Biochemist: The target is a DUF1330 domain-containing protein from Microvirga aerophila: MGMGMTKGYIVNNITVKDEAGYANCRVTAAKTLEDAAGTFLVRGGRHEVIEGQSYERIIICEFESYEAAHAASAAVRALGDLRGDSAVANIVVVEGV

The starting minibinder is: HERRRRRRRKQIIKRILARIKRRLEAFLAIINYIIAMINVQQAKAKAKGKGKNKKNAKELEQLRMLKKIAKALKRIVRKMIKALS

Structure prediction before any mutation:
């Protein structure tokens, strides 16, 4: 129980195109978001598309605020070079309730 | 008059503190980016299969030290942001 601050989230929806090429990025991405004080709530767990389209994996990382999540998203930009075209991703920063 | 003037001063101070907080948040983003770039460089160095090479080991150690410094700075910035929250 904190001082009632709204959390922030980075939601990553990703499909790996080249598993060998992506392996280094996967490990580095996890370390990088943890370095930015993220806590993983969903990490490629089972999911089902009920309506619309989704990539193969969903990753949700929680931060202490929207501003913290937004600041952490700068790290995600750095990972794009390492990812290259080994994976495609839809990544958003969103405020919680 | 005195109550109104005090209220106005409090609003001015509040705006100054908010501006400082926003700039610290921008600094936090820069630090997060730097640490991420260090992580990427470490990953690239390891992937080249040269981890046993003396020059590669020196580079990895330098990156480790730079990351340690960046993380220490980040800790300070995060404390300042919390103090202004």
């Amino acid at each position: 129980m904190g001082m009632g601050m709204t959390k922030g989230y980075i939601v990553n929806n990703i499909t790996v195109k080249d598993e060998a090429g992506y392996a280094n990025c996967r490990v580095t991405a996890a370390k990088t978001l943890e370095d930015a004080a993220g806590t993983f709530l969903v990490r490629g767990g089972r999911h089902e598309v009920i309506e619309g389209q989704s990539y193969e994996r969903i990753i949700i990382c929680e931060f202490e605020s929207y501003e913290a999540a937004h600041a952490a998203s700068a790290a995600v930009r750095a990972l794009g070079d390492l990812r290259g075209d080994s994976a495609v991703a839809n990544i958003v920063v969103v405020e919680g309730v | 008059h005195e109550r109104r003037r005090r209220r106005r001063r409090k609003q001015i101070i509040k705006r100054i503190l908010a501006r400082i907080k926003r700039r610290l948040e921008a600094f936090l983003a820069i630090i997060n980016y730097i640490i991420a770039m260090i992580n990427v460089q470490q990953a690239k160095a390891k992937a080249k299969g040269k981890g046993k090479n003396k020059k590669n080991a020196k580079e990895l150690e330098q990156l480790r030290m730079l990351k340690k410094i960046a993380k220490a700075l980040k800790r300070i910035v995060r404390k300042m942001i919390k103090a202004l929250s």

Where do they meet?

Structural biologist: The structures and binding changes here all come from computation, and none is measured. The site is mostly helical. Target A71, A74, A75 and A78 form a shallow nonpolar patch beside L82, while K31, T32, D35, E64 and E67 offer polar groups. The binder's first helix lies along the alanines, and its second brings lysines and arginine to the acidic edge.

Biochemist: The starting design is our first template. Binder R78, in the second helix, forms a salt bridge with target E64. How should R78M rank against it?

Structural biologist: Below the template, by prediction. Methionine finds no lasting contact, probably because a neutral side chain cannot replace the charge pairing.

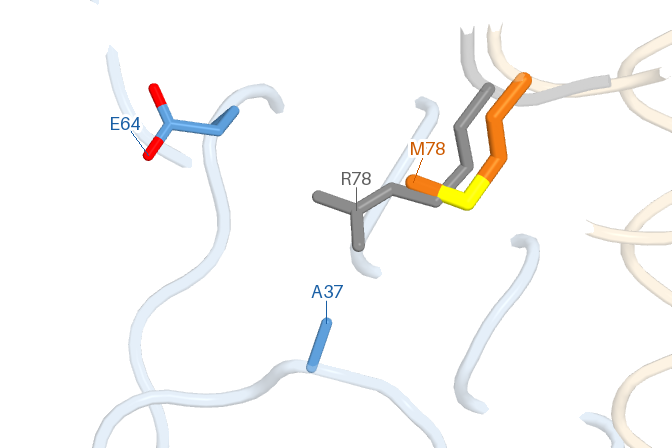
R78M near target A37 and E64, with the old side chain gray, the new one orange and target residues blue. In every panel, a dashed line is a polar contact in that particular model; the discussion ignores those that don't recur across predictions.

Biochemist: Binder Q41, in the first helix, has no stable target contact. Does Q41A improve binding?

Structural biologist: No, predicted binding is worse. Alanine also stays off the target, and binder M37 loses its contact with target A78, so the effect may be indirect.

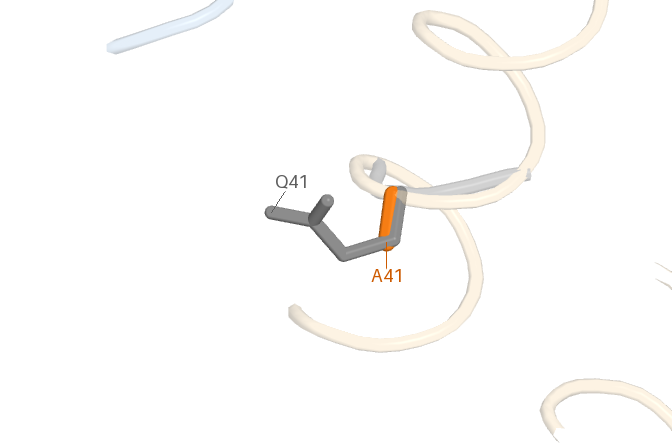
Q41A, with no target residue near enough to show.

Biochemist: Binder L28 rests against target A71, and binder I35 against target D35. What happens with L28F and I35Y together?

Structural biologist: Binding is expected to fall sharply, and no reliable bound arrangement emerges. The aromatic rings may be too bulky here, but neither replacement can be blamed individually.

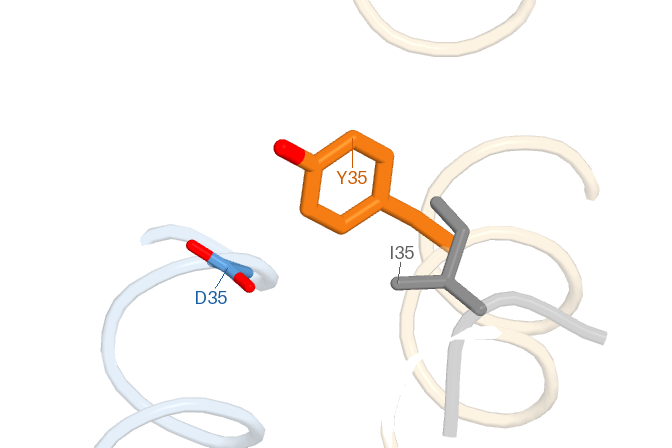
I35Y beside target D35.

Biochemist: Binder Y33 lies across target A74 and A78. Does Y33M do anything to binding?

Structural biologist: Yes, it greatly weakens predicted binding. Methionine keeps only target A74, and binder M37 also loses target A78. A broad ring probably covers this alanine surface better than a narrow, flexible chain.

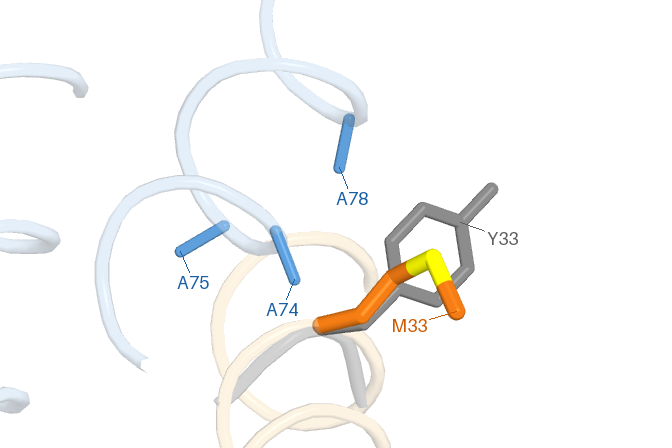
Y33M beside target A74, A75 and A78.

Biochemist: Binder A47, late in the first helix, makes no lasting target contact. Where does A47P rank?

Structural biologist: Below the template in the predictions. Proline adds no contact and, lacking a backbone amide hydrogen, may disturb the helix.

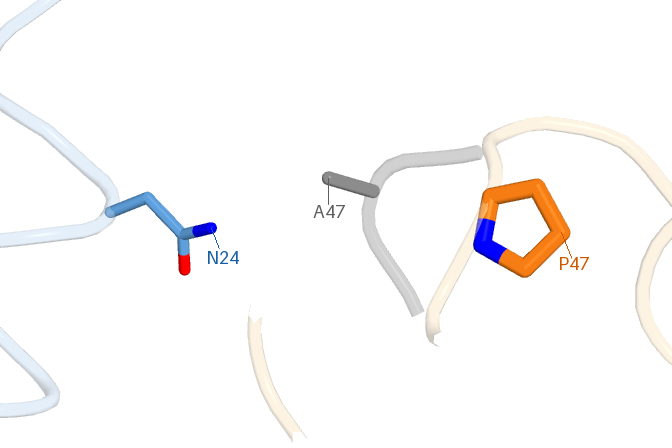
A47P near target N24.

Biochemist: Binder N39 touches target K31 and hydrogen-bonds to target T32 and D35. Does N39V bind better?

Structural biologist: No, it is predicted to bind far worse, and the binder cannot be placed with confidence. Valine's side chain cannot make those hydrogen bonds, which likely help position the helix.

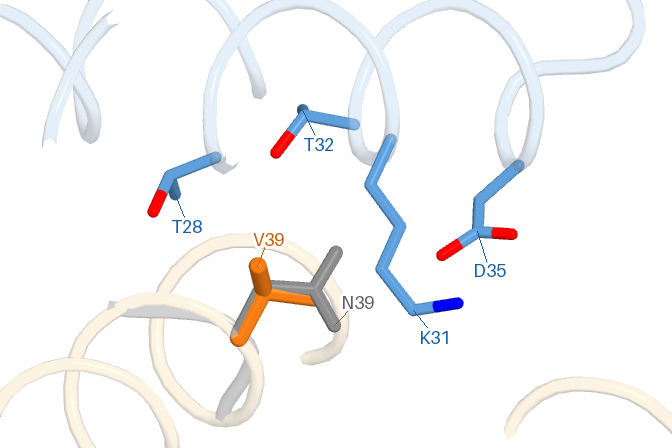
N39V among target T28, K31, T32 and D35.

Biochemist: Binder A29 sits against target A71. What happens with A29I?

Structural biologist: Computed binding drops steeply. Isoleucine still touches target A71, and binder N32 now packs there too, but binder E25 leaves target E67. The branched side chain may force closely fitted helices to shift.

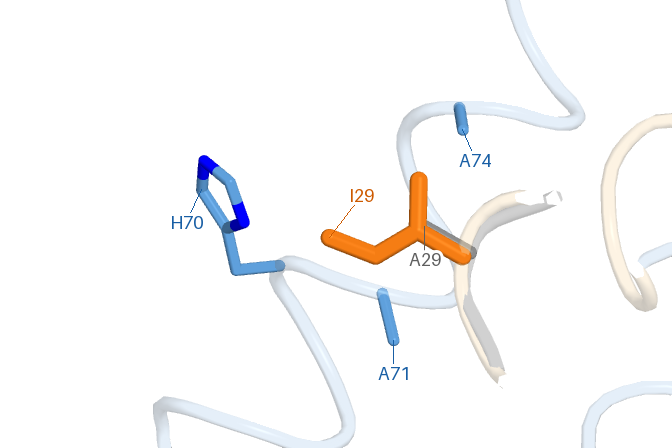
A29I near target H70, A71 and A74.

Biochemist: Binder N32 hydrogen-bonds to the backbone of target A71, while S85, at the binder's tail, has no steady partner. Do N32Y and S85A change binding?

Structural biologist: Yes, they strengthen predicted binding, and both enter the template. Binder Y32 spreads over target A36, A71 and A72, and binder E25 is no longer close to the like charge of target E67. A ring covering those methyl groups is a plausible reason, although this round does not separate the replacements.

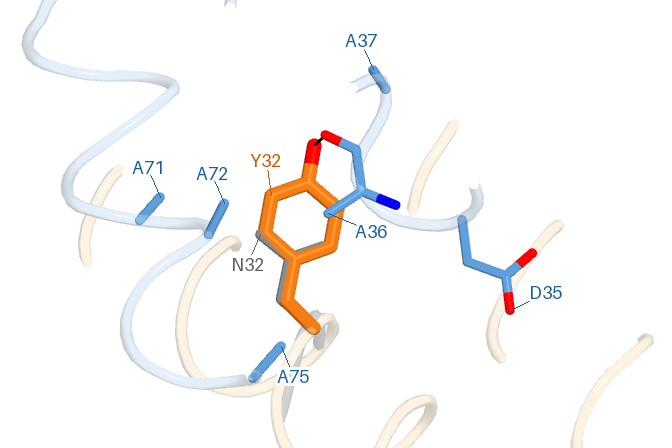
N32Y among target D35, A36, A37, A71, A72 and A75.

Biochemist: Binder K21, in the first helix, has no stable target partner. How does K21A rank against the new template?

Structural biologist: Lower, as modelled. Alanine makes no contact either. Binder N39 loses its hydrogen bond to target T32, and binder K71 its salt bridge to target D35, while binder R64 and K67 gain bonds to D35. These mixed changes give no clear explanation.

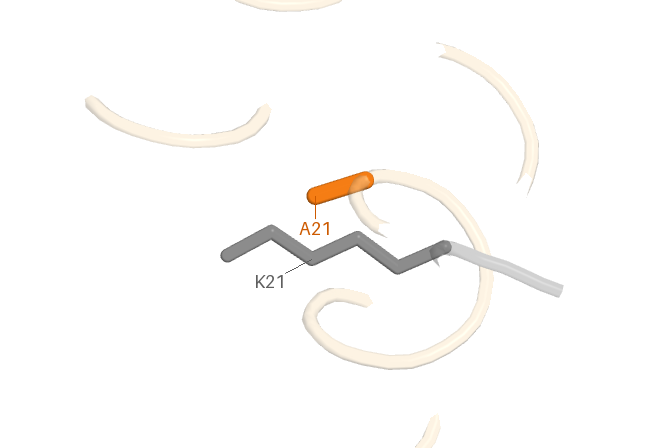
K21A, with no target residue close enough to draw.

Biochemist: Binder A18 is off the interface, and binder K82 just grazes target E64. Do A18E and K82R improve binding?

Structural biologist: No, the pair is predicted to bind worse. Neither new residue holds a target contact. Binder R64 and K67 gain bonds to target D35, while binder K71 and K74 lose theirs. This round alone cannot say which replacement matters.

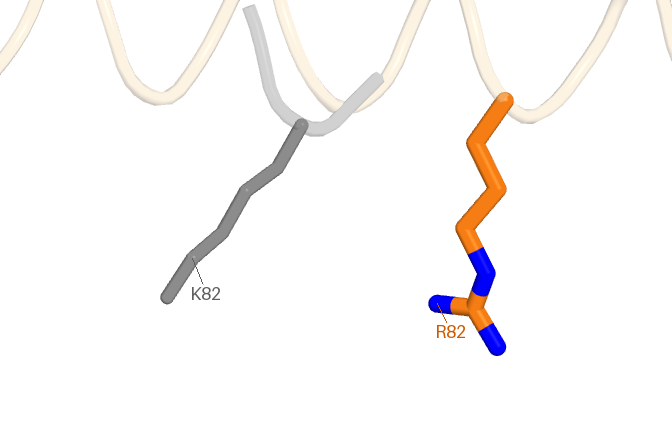
K82R, with the old binder laid onto the new pose and no target residue near enough to show.

Biochemist: Binder V40, in the first helix, touches target L82. What happens with V40I?

Structural biologist: Predicted binding goes up, and I40 joins the template. It reaches target A78 as well as L82, so the extra carbon probably improves the nonpolar fit. Binder K67 also gains a salt bridge to target D35, though binder M37 loses target A78 and binder A43 loses a backbone hydrogen bond to target N24.

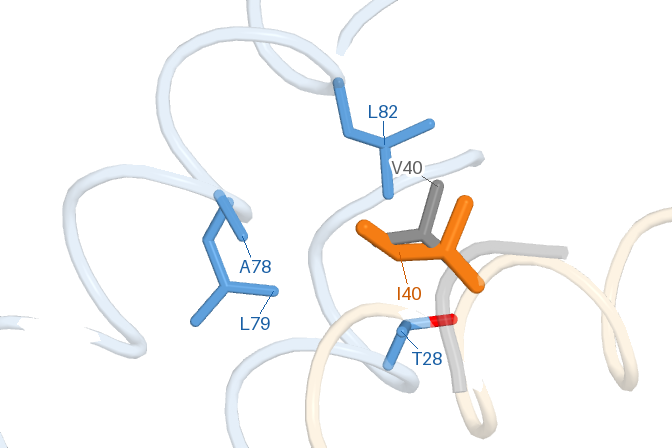
V40I among target T28, A78, L79 and L82.

Biochemist: So binder I40 touches target A78 and L82, and binder K67 pairs with target D35, near the positive target K31. Do I40M and K67P affect binding?

Structural biologist: Yes, they weaken it in the predictions. Methionine keeps both contacts and adds target T28, while proline loses the salt bridge. That loss, or a distorted second helix, may be responsible, but methionine could contribute.

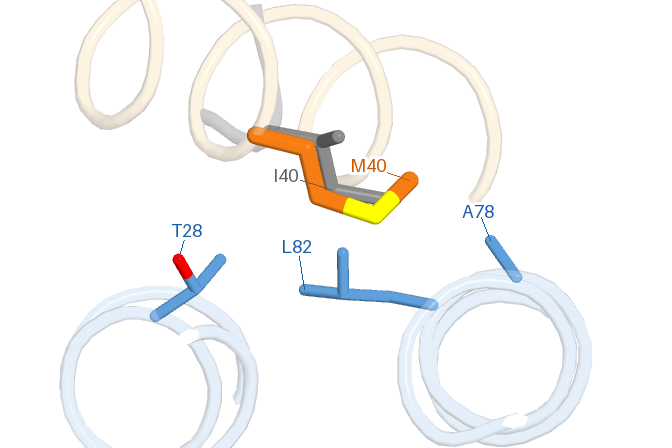
I40M beside target T28, A78 and L82.

Biochemist: The binder's own A36 sits against target A75. How should A36L rank?

Structural biologist: Far below the template, by prediction, with no dependable bound structure. The helices probably approach too closely here to admit leucine.

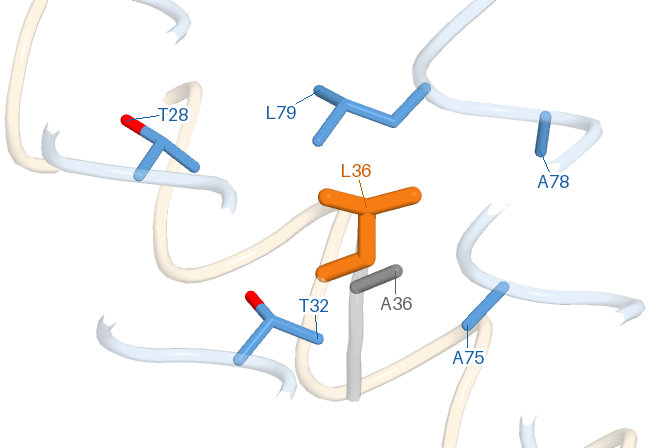
Binder A36L among target T28, T32, A75, A78 and L79.

Biochemist: Binder A18 has no lasting target contact. Does A18E alone make binding better?

Structural biologist: No, predicted binding stays about the same, and the template is unchanged. Glutamate finds no partner either. That points toward K82R in the earlier pair, although the template has changed since.

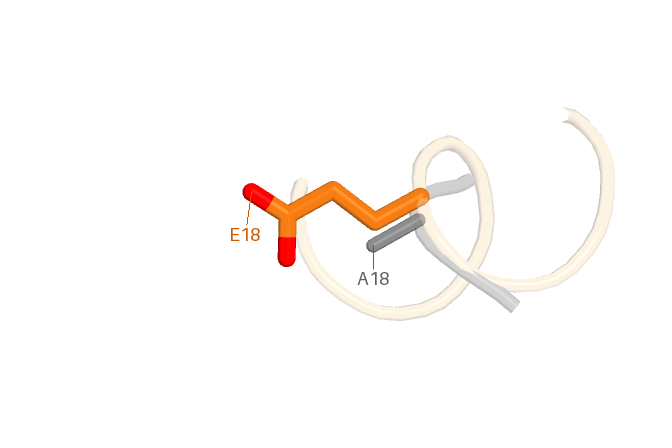
A18E, with no target residue within drawing range.

Biochemist: Binder A47 likewise lacks a steady partner. What happens with A47N?

Structural biologist: Binding is expected to stay put, so the template keeps alanine. Asparagine adds no contact, and its being tolerated suggests that the earlier loss here reflects proline's effect on the backbone.

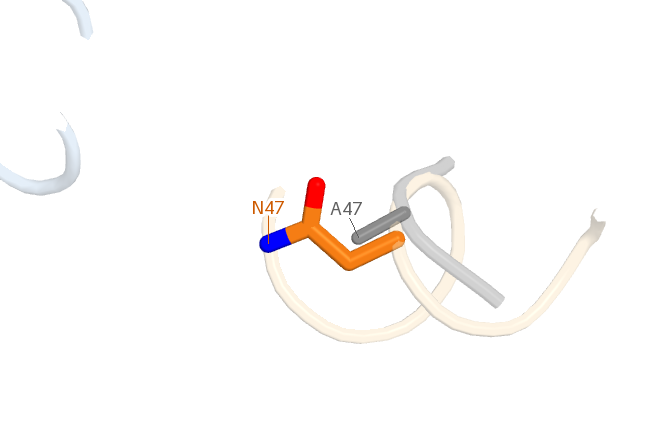
A47N, with no target residue close enough to appear.

Biochemist: Binder Y33 covers target A74 and A78, while binder K79, in the second helix, has no stable contact. Do Y33V and K79A alter binding?

Structural biologist: Yes, computed binding weakens. Valine touches only target A74, and the new alanine has no partner. Binder I40 shifts from target A78 and L82 to L79. Losing the ring is a likely cause, as with Y33M, though K79A's share is unknown.

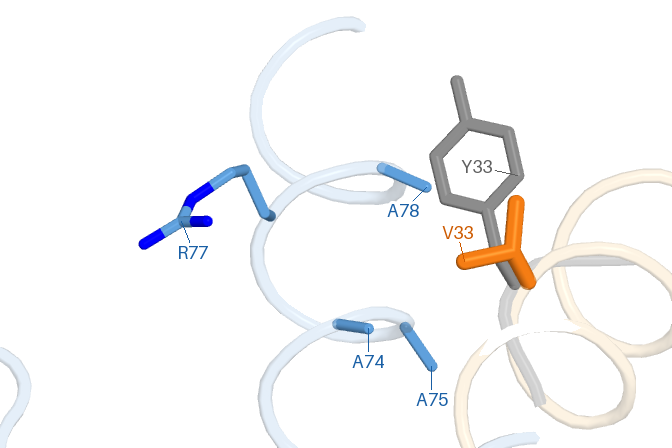
Y33V near target A74, A75, R77 and A78.

Biochemist: In this template, binder R78 and K82 both form salt bridges with target E64. Where does R78P with K82R rank?

Structural biologist: Far lower in predicted binding. Binder R82 keeps a bridge, but P78 merely touches target E64. Losing the charge at position 78 probably hurts, as with R78M, and proline may also bend the helix. The two replacements are not separated here.

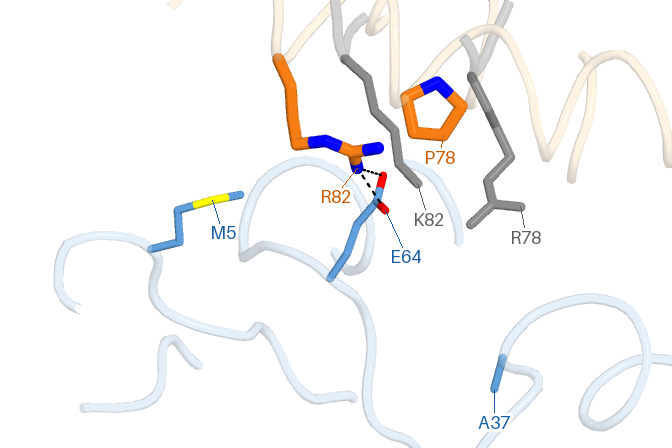
R78P and K82R near target M5, A37 and E64.

Biochemist: Binder A36 rests on target A75, and binder Q42 only brushes target K31. Do A36M and Q42M improve binding?

Structural biologist: No, predicted binding is much worse, and the binder has no convincing placement. Together with A36L, this suggests crowding at binder position 36, although Q42M may add to the loss.

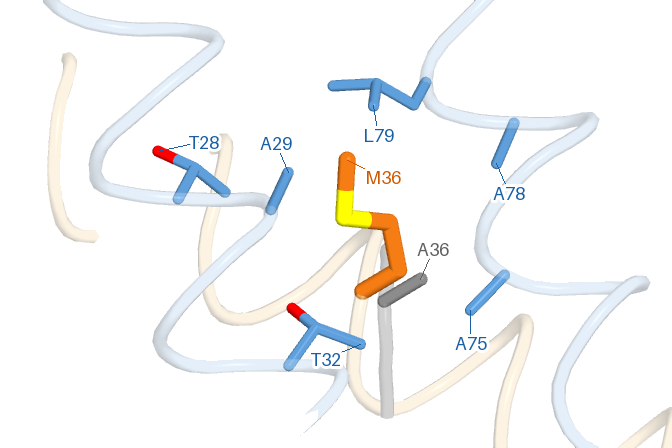
Binder A36M among target T28, A29, T32, A75, A78 and L79.

Biochemist: Which design comes out best overall?

Structural biologist: The one carrying N32Y, V40I and S85A. It is predicted to bind far better than the start, with a confidently modelled interface in which binder Y32 also hydrogen-bonds to the backbone of target A36.

Its sequence is: HERRRRRRRKQIIKRILARIKRRLEAFLAIIYYIIAMINIQQAKAKAKGKGKNKKNAKELEQLRMLKKIAKALKRIVRKMIKALA

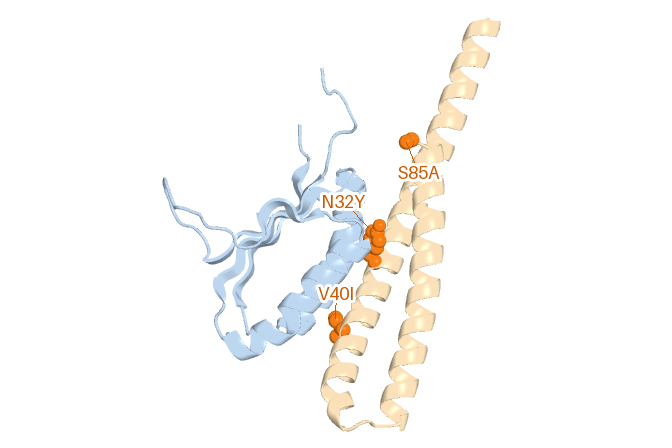
The final complex, with the target pale blue, the binder pale orange and side chains that differ from the start as orange spheres.

Biochemist: What does this target want from a binder?

Structural biologist: The predictions favor a helix fitted closely to the target's alanine patch. On the binder, that means small alanines at 29 and 36, broad tyrosines at 32 and 33, and isoleucine at 40 reaching target A78 and L82. Binder L28 and I35 complete that face.

Around it, they favor polar partners: binder N39 hydrogen-bonding to target T32 and D35, lysines at 67, 71 and 74 around target D35, and binder R78 and K82 pairing with target E64.

They disfavor extra bulk at binder positions 29 and 36, aromatic rings at 28 and 35 together, and removing the ring at 33, the hydrogen bonds at 39 or the charge at 78. Every variant with a new helical proline ranks lower, and even binder K21 and Q41, which lack steady target contacts, are favored over alanine.